# A nanobody against a helix-turn-helix regulator

A single tryptophan stands out in the target, a helix-turn-helix transcriptional regulator from Arcobacteraceae, shown here as what may be one domain. Its broad ring shares the binding site with an acidic N-terminal helix and a C-terminal loop.

Target sequence: MSKINQNEDIQLYIQEIDKLGFDKSMFLNSSDVAKVIGVSESTLDNWRKQAIGIDYIIVGQRRYKYLKTKVAEYLARSNVKTV

Starting nanobody sequence: QVQLVESGGGLVQAGGSLRLSCAVSGRLTLTHAAGWFRQAPGKEREFVATIKWVIGRTLYADSVKGRFTISRDTAKNMVFLQMNSLKIEDTALYYCAVGKFVEGFNPTSPEDYAYWGQGTQVTVSS

The predicted pose of the binder on its target:
Amino acid sequence: MSKINQNEDIQLYIQEIDKLGFDKSMFLNSSDVAKVIGVSESTLDNWRKQAIGIDYIIVGQRRYKYLKTKVAEYLARSNVKTV
Amino acid sequence: QVQLVESGGGLVQAGGSLRLSCAVSGRLTLTHAAGWFRQAPGKEREFVATIKWVIGRTLYADSVKGRFTISRDTAKNMVFLQMNSLKIEDTALYYCAVGKFVEGFNPTSPEDYAYWGQGTQVTVSS
């Protein structure tokens, strides 16, 4: 996938995440990310333990925050292959 | 949980066109992709086209690129395959499929799609 198409897809996913009620948010918590991408919170926790999936920051004691743009990047690039 | 019903198959002369439809029951979201696969007698099921449900990004097999167009109508919960410039080699049973593209999803692999229709026959004659 070209960088132009990837950037377009990222912006489209940001718009879709905004429609889900996150238009005024820069960060999403683990619960919100799980709902947005359709996985369990335990799946997301396992990804963090394995250092895979979506980039996050730790705020305080084990509070995980995900940049909305990083969630959109994950959706735009994951599982896509060029034919 | 998701059910798929294809329609629109039939007999058509080489060079002709057909439009396949797939009615989807069930809700598709940000992480769903819909696709078309086909199977000719004695061959394995092969990838034709896929579309990311919400954003509409498409991918095509080389053999159909420029001739076939996948689309979807999210309001009507439908997937379509417009097939133009049909060739005898396009004769196959065409399947609609749905999968989730979260972690490990290969859109060209039938094994990665969880839901399948019954198929609709397309026969191209000279």

All structures and outcomes here are computed, and none has been checked by experiment. Numbering is sequential along each chain and follows no antibody scheme. Replacements are always in the binder, and each mutant is built on and compared with the reference, the best design so far.

## The N-terminal helix and the C-terminal loop

The first mutant is Lys52Arg + Ile55Leu, both in CDR2. Lys52 hydrogen-bonds to the backbone of target Leu75, and Ile55 rests against Asp9, Leu12 and Tyr13. The predicted effect is strongly negative, and no reliable binding mode emerges. Both replacements preserve chemical character, so side-chain shape may matter at one or both positions.

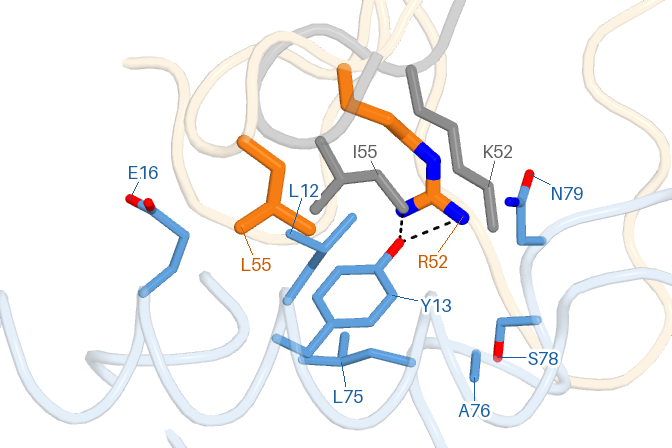
Lys52Arg + Ile55Leu near Leu12, Tyr13 and Leu75, with old side chains gray, new ones orange and target residues blue. The close-ups each come from a single predicted structure, whose polar contacts are dashed; the text counts only contacts that most of the models share.

Phe105His + Pro107Tyr changes two CDR3 residues that lie against target Asn79. The modelled interface deteriorates. His105 only grazes Asn79, and Tyr107 finds no lasting partner. Binder Glu103 gains a salt bridge to Arg77, but Lys52 loses its bond to Leu75 and Val102 leaves Trp47, suggesting a costly shift of the loops.

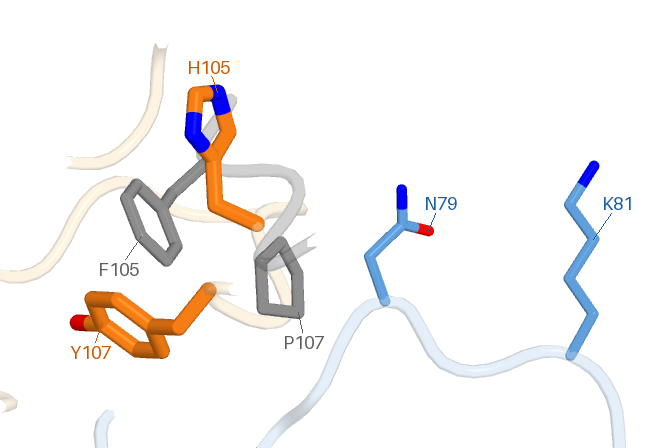
Phe105His + Pro107Tyr with target Asn79 and Lys81.

Phe105Val + Asn106Asp alters the same phenylalanine and its neighbor, which brushes target Lys81. This pair is computed to be highly unfavorable, leaving the binder's placement uncertain. Valine may be too small to cover Asn79, though the new charge could also be responsible.

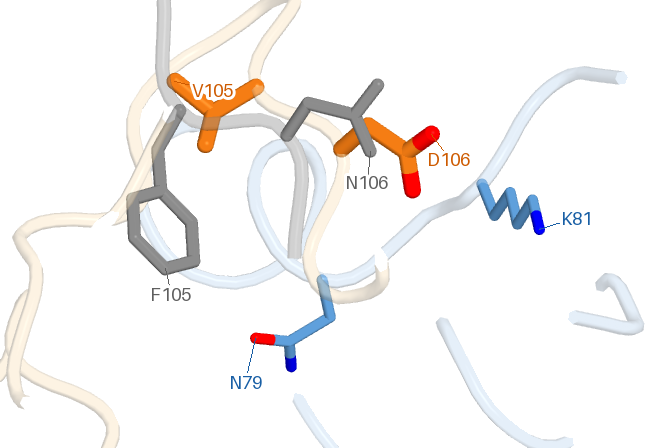
Phe105Val + Asn106Asp with target Asn79 and Lys81.

Leu30Ile + Lys52Arg + Glu103Pro spans all three CDRs. Leu30 touches target Tyr13, Glu16 and Leu20, Lys52 bonds to Leu75, and Glu103 lies on Trp47 with a backbone hydrogen bond to Tyr74. The mutant is expected to reduce affinity sharply and yields no dependable complex. Arg52 recurs from the first mutant, but proline, which lacks a backbone NH, is another suspect.

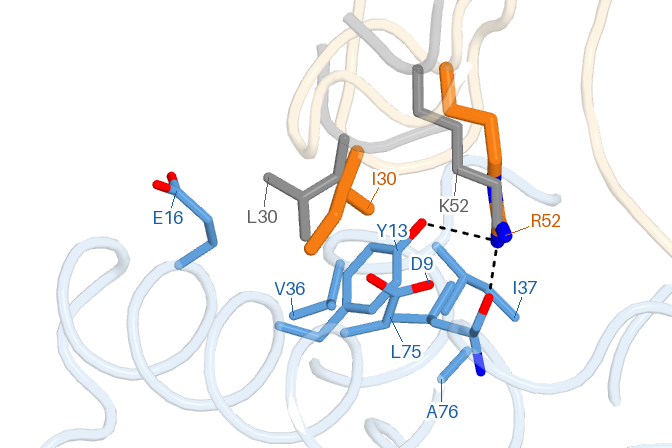
Leu30Ile and Lys52Arg near target Tyr13, Glu16 and Leu75.

## The face around Asp9 and Tyr13

In Leu30Val + Ile55Tyr + Arg57Tyr, the first two original residues flank target Tyr13. Arg57 forms salt bridges with Glu8 and Asp9, touches Met1 and bonds to the backbone of Asn5. The modelled interface deteriorates severely, with no convincing fit. Tyrosine cannot supply the positive charge that complements this acidic patch, which may explain part of the loss.

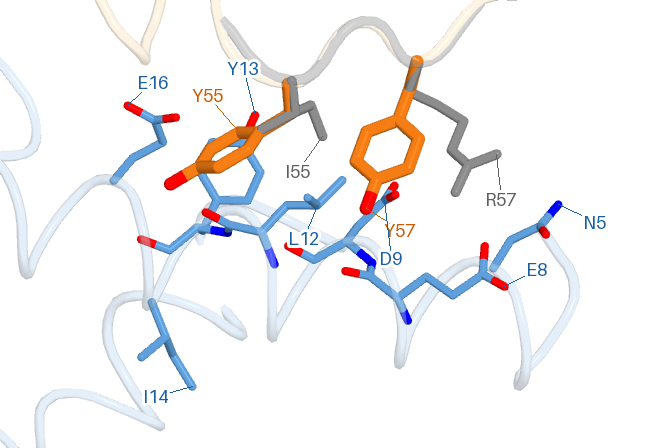
Ile55Tyr and Arg57Tyr overlaid on the reference pose, near target Glu8, Asp9 and Tyr13.

Ile55Met + Gly104Glu replaces the isoleucine beside target Leu12 and a glycine with no stable contact. The predicted effect is very negative, and the complex is poorly defined. Flexible methionine may fit the helix less snugly, or glutamate may restrict the CDR3 backbone.

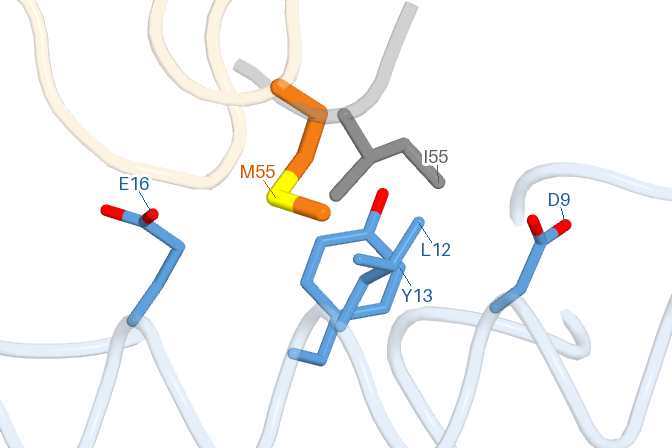
Ile55Met with target Asp9, Leu12, Tyr13 and Glu16.

Ile55Leu + Arg57Lys changes both residues that meet target Asp9, keeping one hydrophobic and the other positive. A large reduction in affinity is expected, as no trustworthy arrangement appears. Charge and hydrophobicity alone seem insufficient: isoleucine's branching or arginine's broad guanidinium group may be needed.

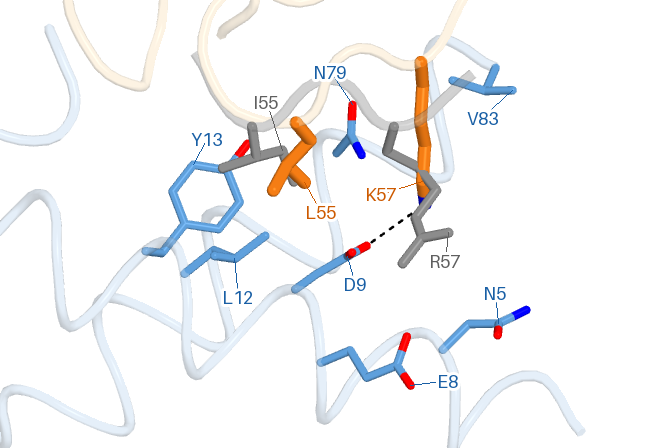
Ile55Leu + Arg57Lys near target Glu8, Asp9, Leu12 and Tyr13.

Val54Thr + Ile55Leu + Lys100Thr alters Ile55 again, along with a valine against target Glu16 and a lysine bonded to the backbone of Gly38. The combination is computed to be very unfavorable, and its docking is unresolved. Threonine probably cannot reach Gly38, although Leu55 may contribute too.

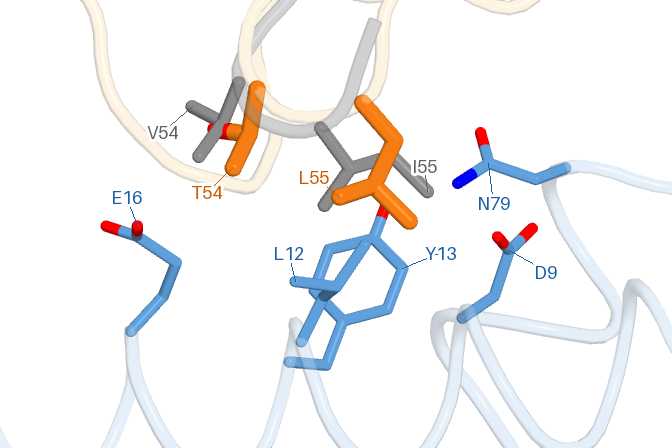
Val54Thr and Ile55Leu near target Leu12, Tyr13 and Glu16.

Leu30Gln + Thr31Arg + Ile55Leu replaces both residues flanking target Tyr13 and the threonine against Ile37. The modelled interface deteriorates greatly, with no credible orientation. Long polar side chains may suit these nonpolar contacts poorly. Every mutant lacking Ile55 has now fared badly, though none changes it alone.

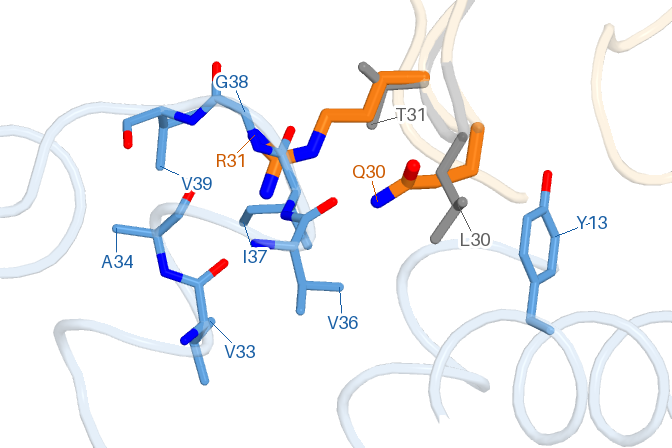
Leu30Gln and Thr31Arg overlaid on the reference pose, near target Tyr13, Val36 and Ile37.

## The rim and the patch by Val36

Leu59Ile + Thr108Glu involves a leucine that skims target Lys81 and a threonine with no consistent partner. The predicted effect is essentially neutral, so the reference stays. Ile59 lightly touches Asn79, Glu108 remains free, and binder Val102 loses Trp47. Such peripheral positions appear tolerant.

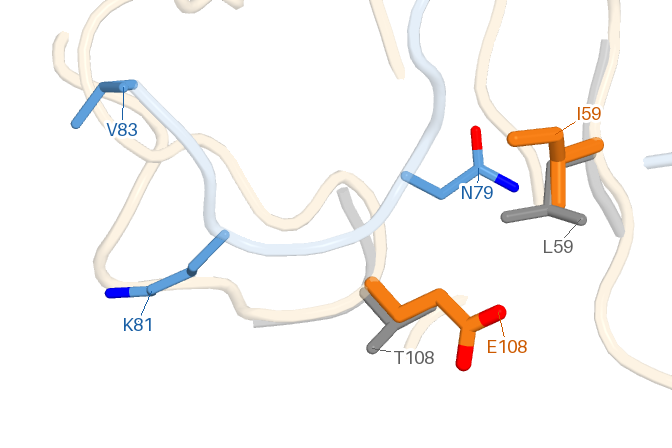
Leu59Ile + Thr108Glu with target Asn79, Lys81 and Val83.

Leu30Ile + Ala114Gln pairs the leucine on target Tyr13, Glu16 and Leu20 with an alanine that makes no regular contact. It is expected to enhance affinity and becomes the reference. Ile30 trades Leu20 for Leu75, binder Val102 reaches Ile37, and Gln114 stays unengaged. Isoleucine plausibly helps by spanning two target helices, though its effect is not isolated. Its earlier poor showing probably came from the accompanying replacements.

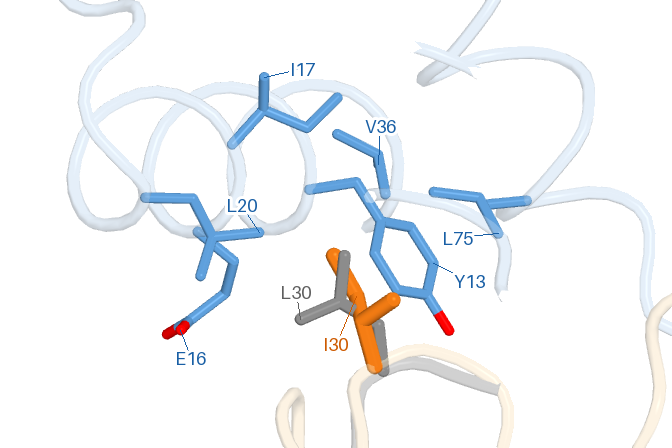
Leu30Ile among target Tyr13, Glu16, Leu20 and Leu75.

Next is Gly104Lys + Thr108Val. In this reference, Gly104 sits at the edge of target Val80 and Lys81, while Thr108 still lacks a partner. The modelled interface improves, and both replacements are carried forward. Lys104 only brushes Val80 and Val108 makes no persistent contact, but binder Ile30 now also meets Val36. The benefit may be indirect, since the local contacts do not explain it.

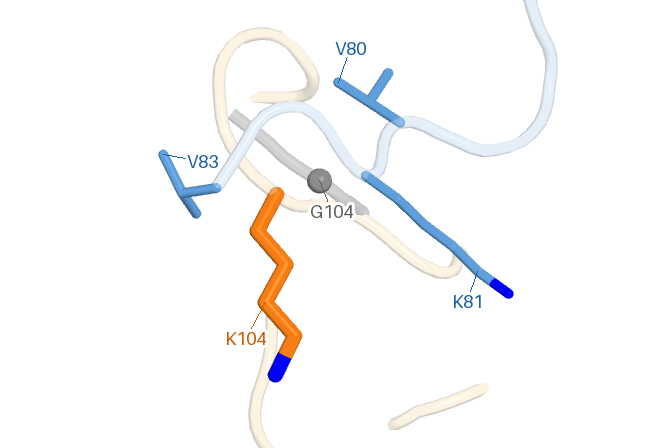
Gly104Lys with target Val80, Lys81 and Val83.

## CDR3 between Trp47 and Asn79

Arg57Asn + Glu103Tyr removes the arginine paired with target Glu8 and Asp9, and a glutamate that now lies on Val39 and Trp47 with backbone bonds to Thr82. The result is computed to be strongly unfavorable, without a well-supported complex. Lost salt bridges are a likely cost, and tyrosine might also crowd Trp47.

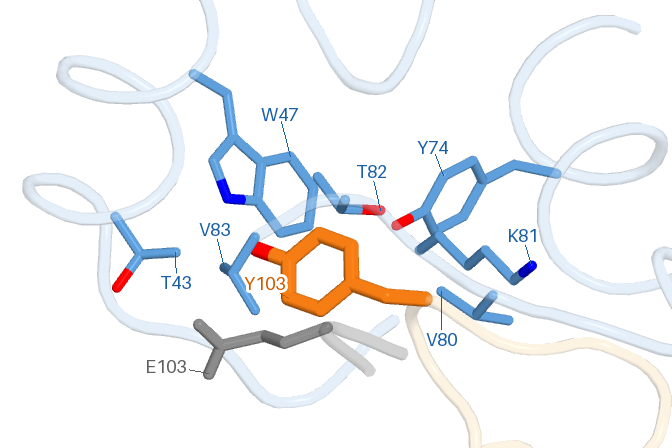
Glu103Tyr overlaid on the reference pose, near target Trp47, Tyr74 and Thr82.

Phe101Met + Asn106Leu exchanges a ring resting on target Tyr13 and Leu75 and an asparagine just within reach of Asn79. The predicted effect is heavily negative, and the binder cannot be placed reliably. Methionine may be a poor substitute for the flat aromatic surface, but Leu106 could share the blame.

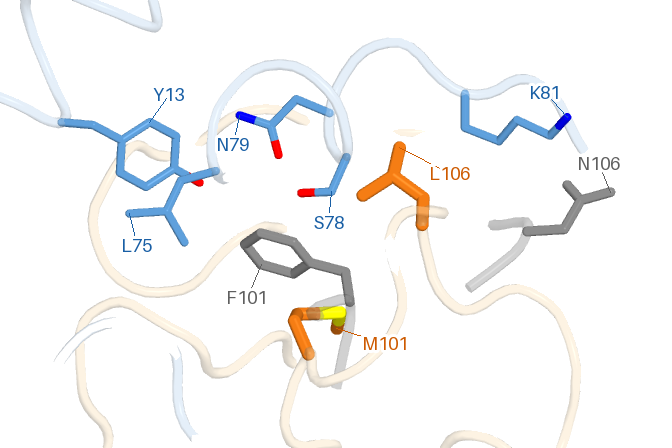
Phe101Met + Asn106Leu near target Tyr13, Leu75 and Asn79.

Lys100Tyr + Pro107Asp changes the lysine bonded to target Gly38 and a proline now only grazing Ser78 and Asn79. This mutant is expected to reduce affinity. Tyr100 bonds to the backbones of both Ile37 and Gly38, while Asp107 stays marginal. The contacts give no clear cause, and they show that an added hydrogen bond need not mean a better design.

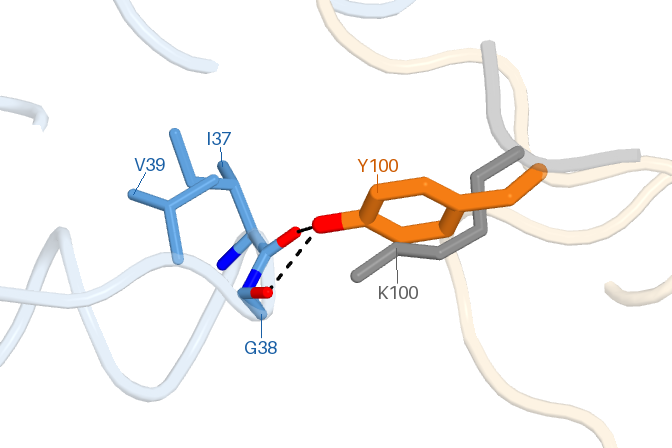
Lys100Tyr with target Ile37, Gly38 and Val39.

Lys104Gly + Pro107Leu + Asp112Ser restores the glycine where lysine skims target Val80, replaces the proline by Ser78 and Asn79, and changes an unengaged aspartate. The predicted effect is positive, making this the reference. Leu107 presses against Asn79 and Val80 and forms a backbone-to-backbone hydrogen bond with Asn79, while Gly104 and Ser112 stay clear. Binder Lys52 and Phe101 gain Asn79 and Glu103 reaches Ile52, although Phe101 leaves Tyr13, Val102 leaves Ile37 and Arg57 loses its bond to Asn5. Leucine offers a backbone NH and a longer nonpolar side chain, a plausible but unisolated source of the gain.

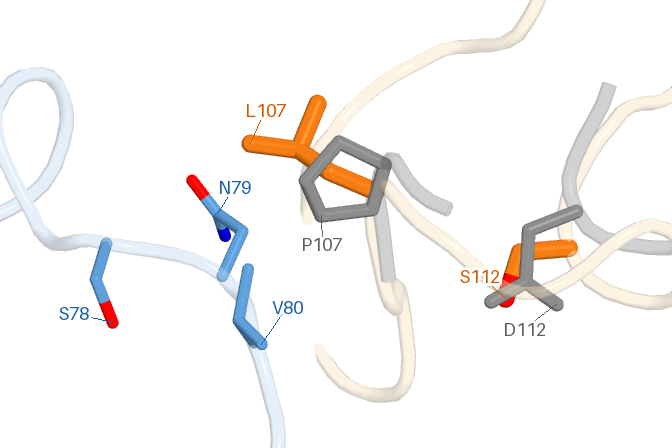
Pro107Leu and Asp112Ser, shown with target Ser78, Asn79 and Val80.

Glu103Pro + Leu107Pro replaces that leucine on Asn79 and Val80, and a glutamate now nestled among target Trp47, Ile52, Gly53 and Tyr74, hydrogen-bonding to the last two. The pair is computed to be unfavorable. Pro103 touches Trp47, Ile52 and Val80, and Pro107 touches Ser78 and Asn79, but neither keeps its predecessor's hydrogen bonds. Binder Lys52 also exchanges its bond to Asn79 for one to Ala76. Packing alone apparently cannot replace those polar links.

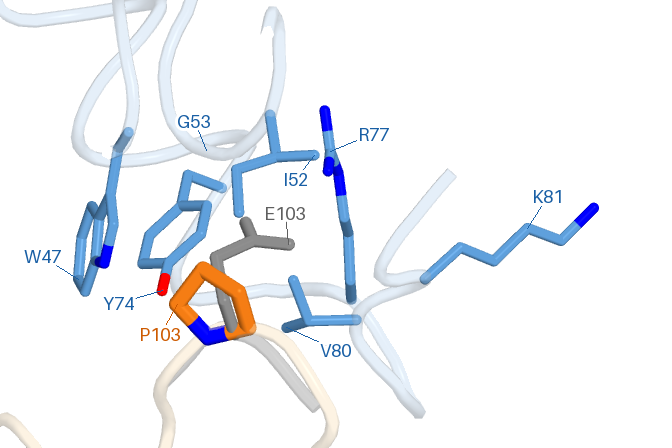
Glu103Pro among target Trp47, Ile52, Gly53 and Tyr74.

## The interface as a whole

The best design overall carries Leu30Ile + Pro107Leu + Thr108Val + Asp112Ser + Ala114Gln. It is computed to be far more favorable than the start, and its interface is predicted with confidence.

Final sequence: QVQLVESGGGLVQAGGSLRLSCAVSGRLTITHAAGWFRQAPGKEREFVATIKWVIGRTLYADSVKGRFTISRDTAKNMVFLQMNSLKIEDTALYYCAVGKFVEGFNLVSPESYQYWGQGTQVTVSS

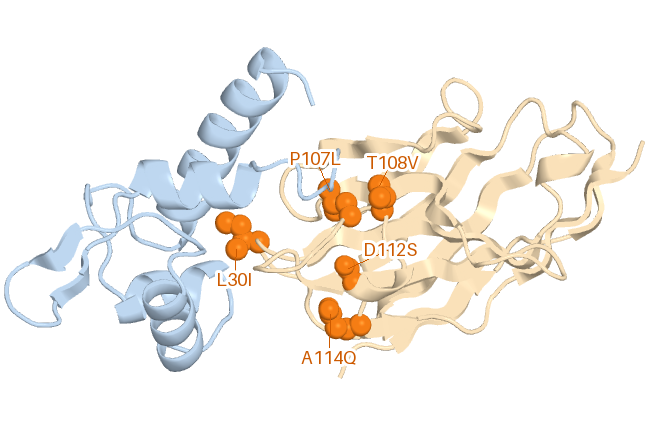
The final complex, with the target pale blue, the binder pale orange and side chains that differ from the start as orange spheres.

Along the target's N-terminal helix, the predictions favor branched hydrophobic side chains: binder Ile55 on Leu12 and Tyr13, Val54 by Glu16, and Ile30 linking Tyr13 to Val36 and Leu75. They also favor arginine at 57, facing Glu8 and Asp9.

Around Trp47, they favor binder Val102 for packing and Glu103 for both packing and hydrogen bonds to Gly53 and Tyr74, with Thr31 and Lys100 holding the backbone at Ile37 and Gly38. Toward the target's C-terminus, they favor Lys52 bonding to Leu75, Arg77 and Asn79, aromatic Phe101 on Leu75, and nonpolar Leu107 and Val108 on Val80, with a backbone bond from 107 to Asn79.

The predictions weigh against even conservative replacements at binder positions 52, 55 and 57, against losing the phenylalanines at 101 and 105, and against proline at 103 and 107. Because every mutant combines replacements, each of these preferences remains an inference.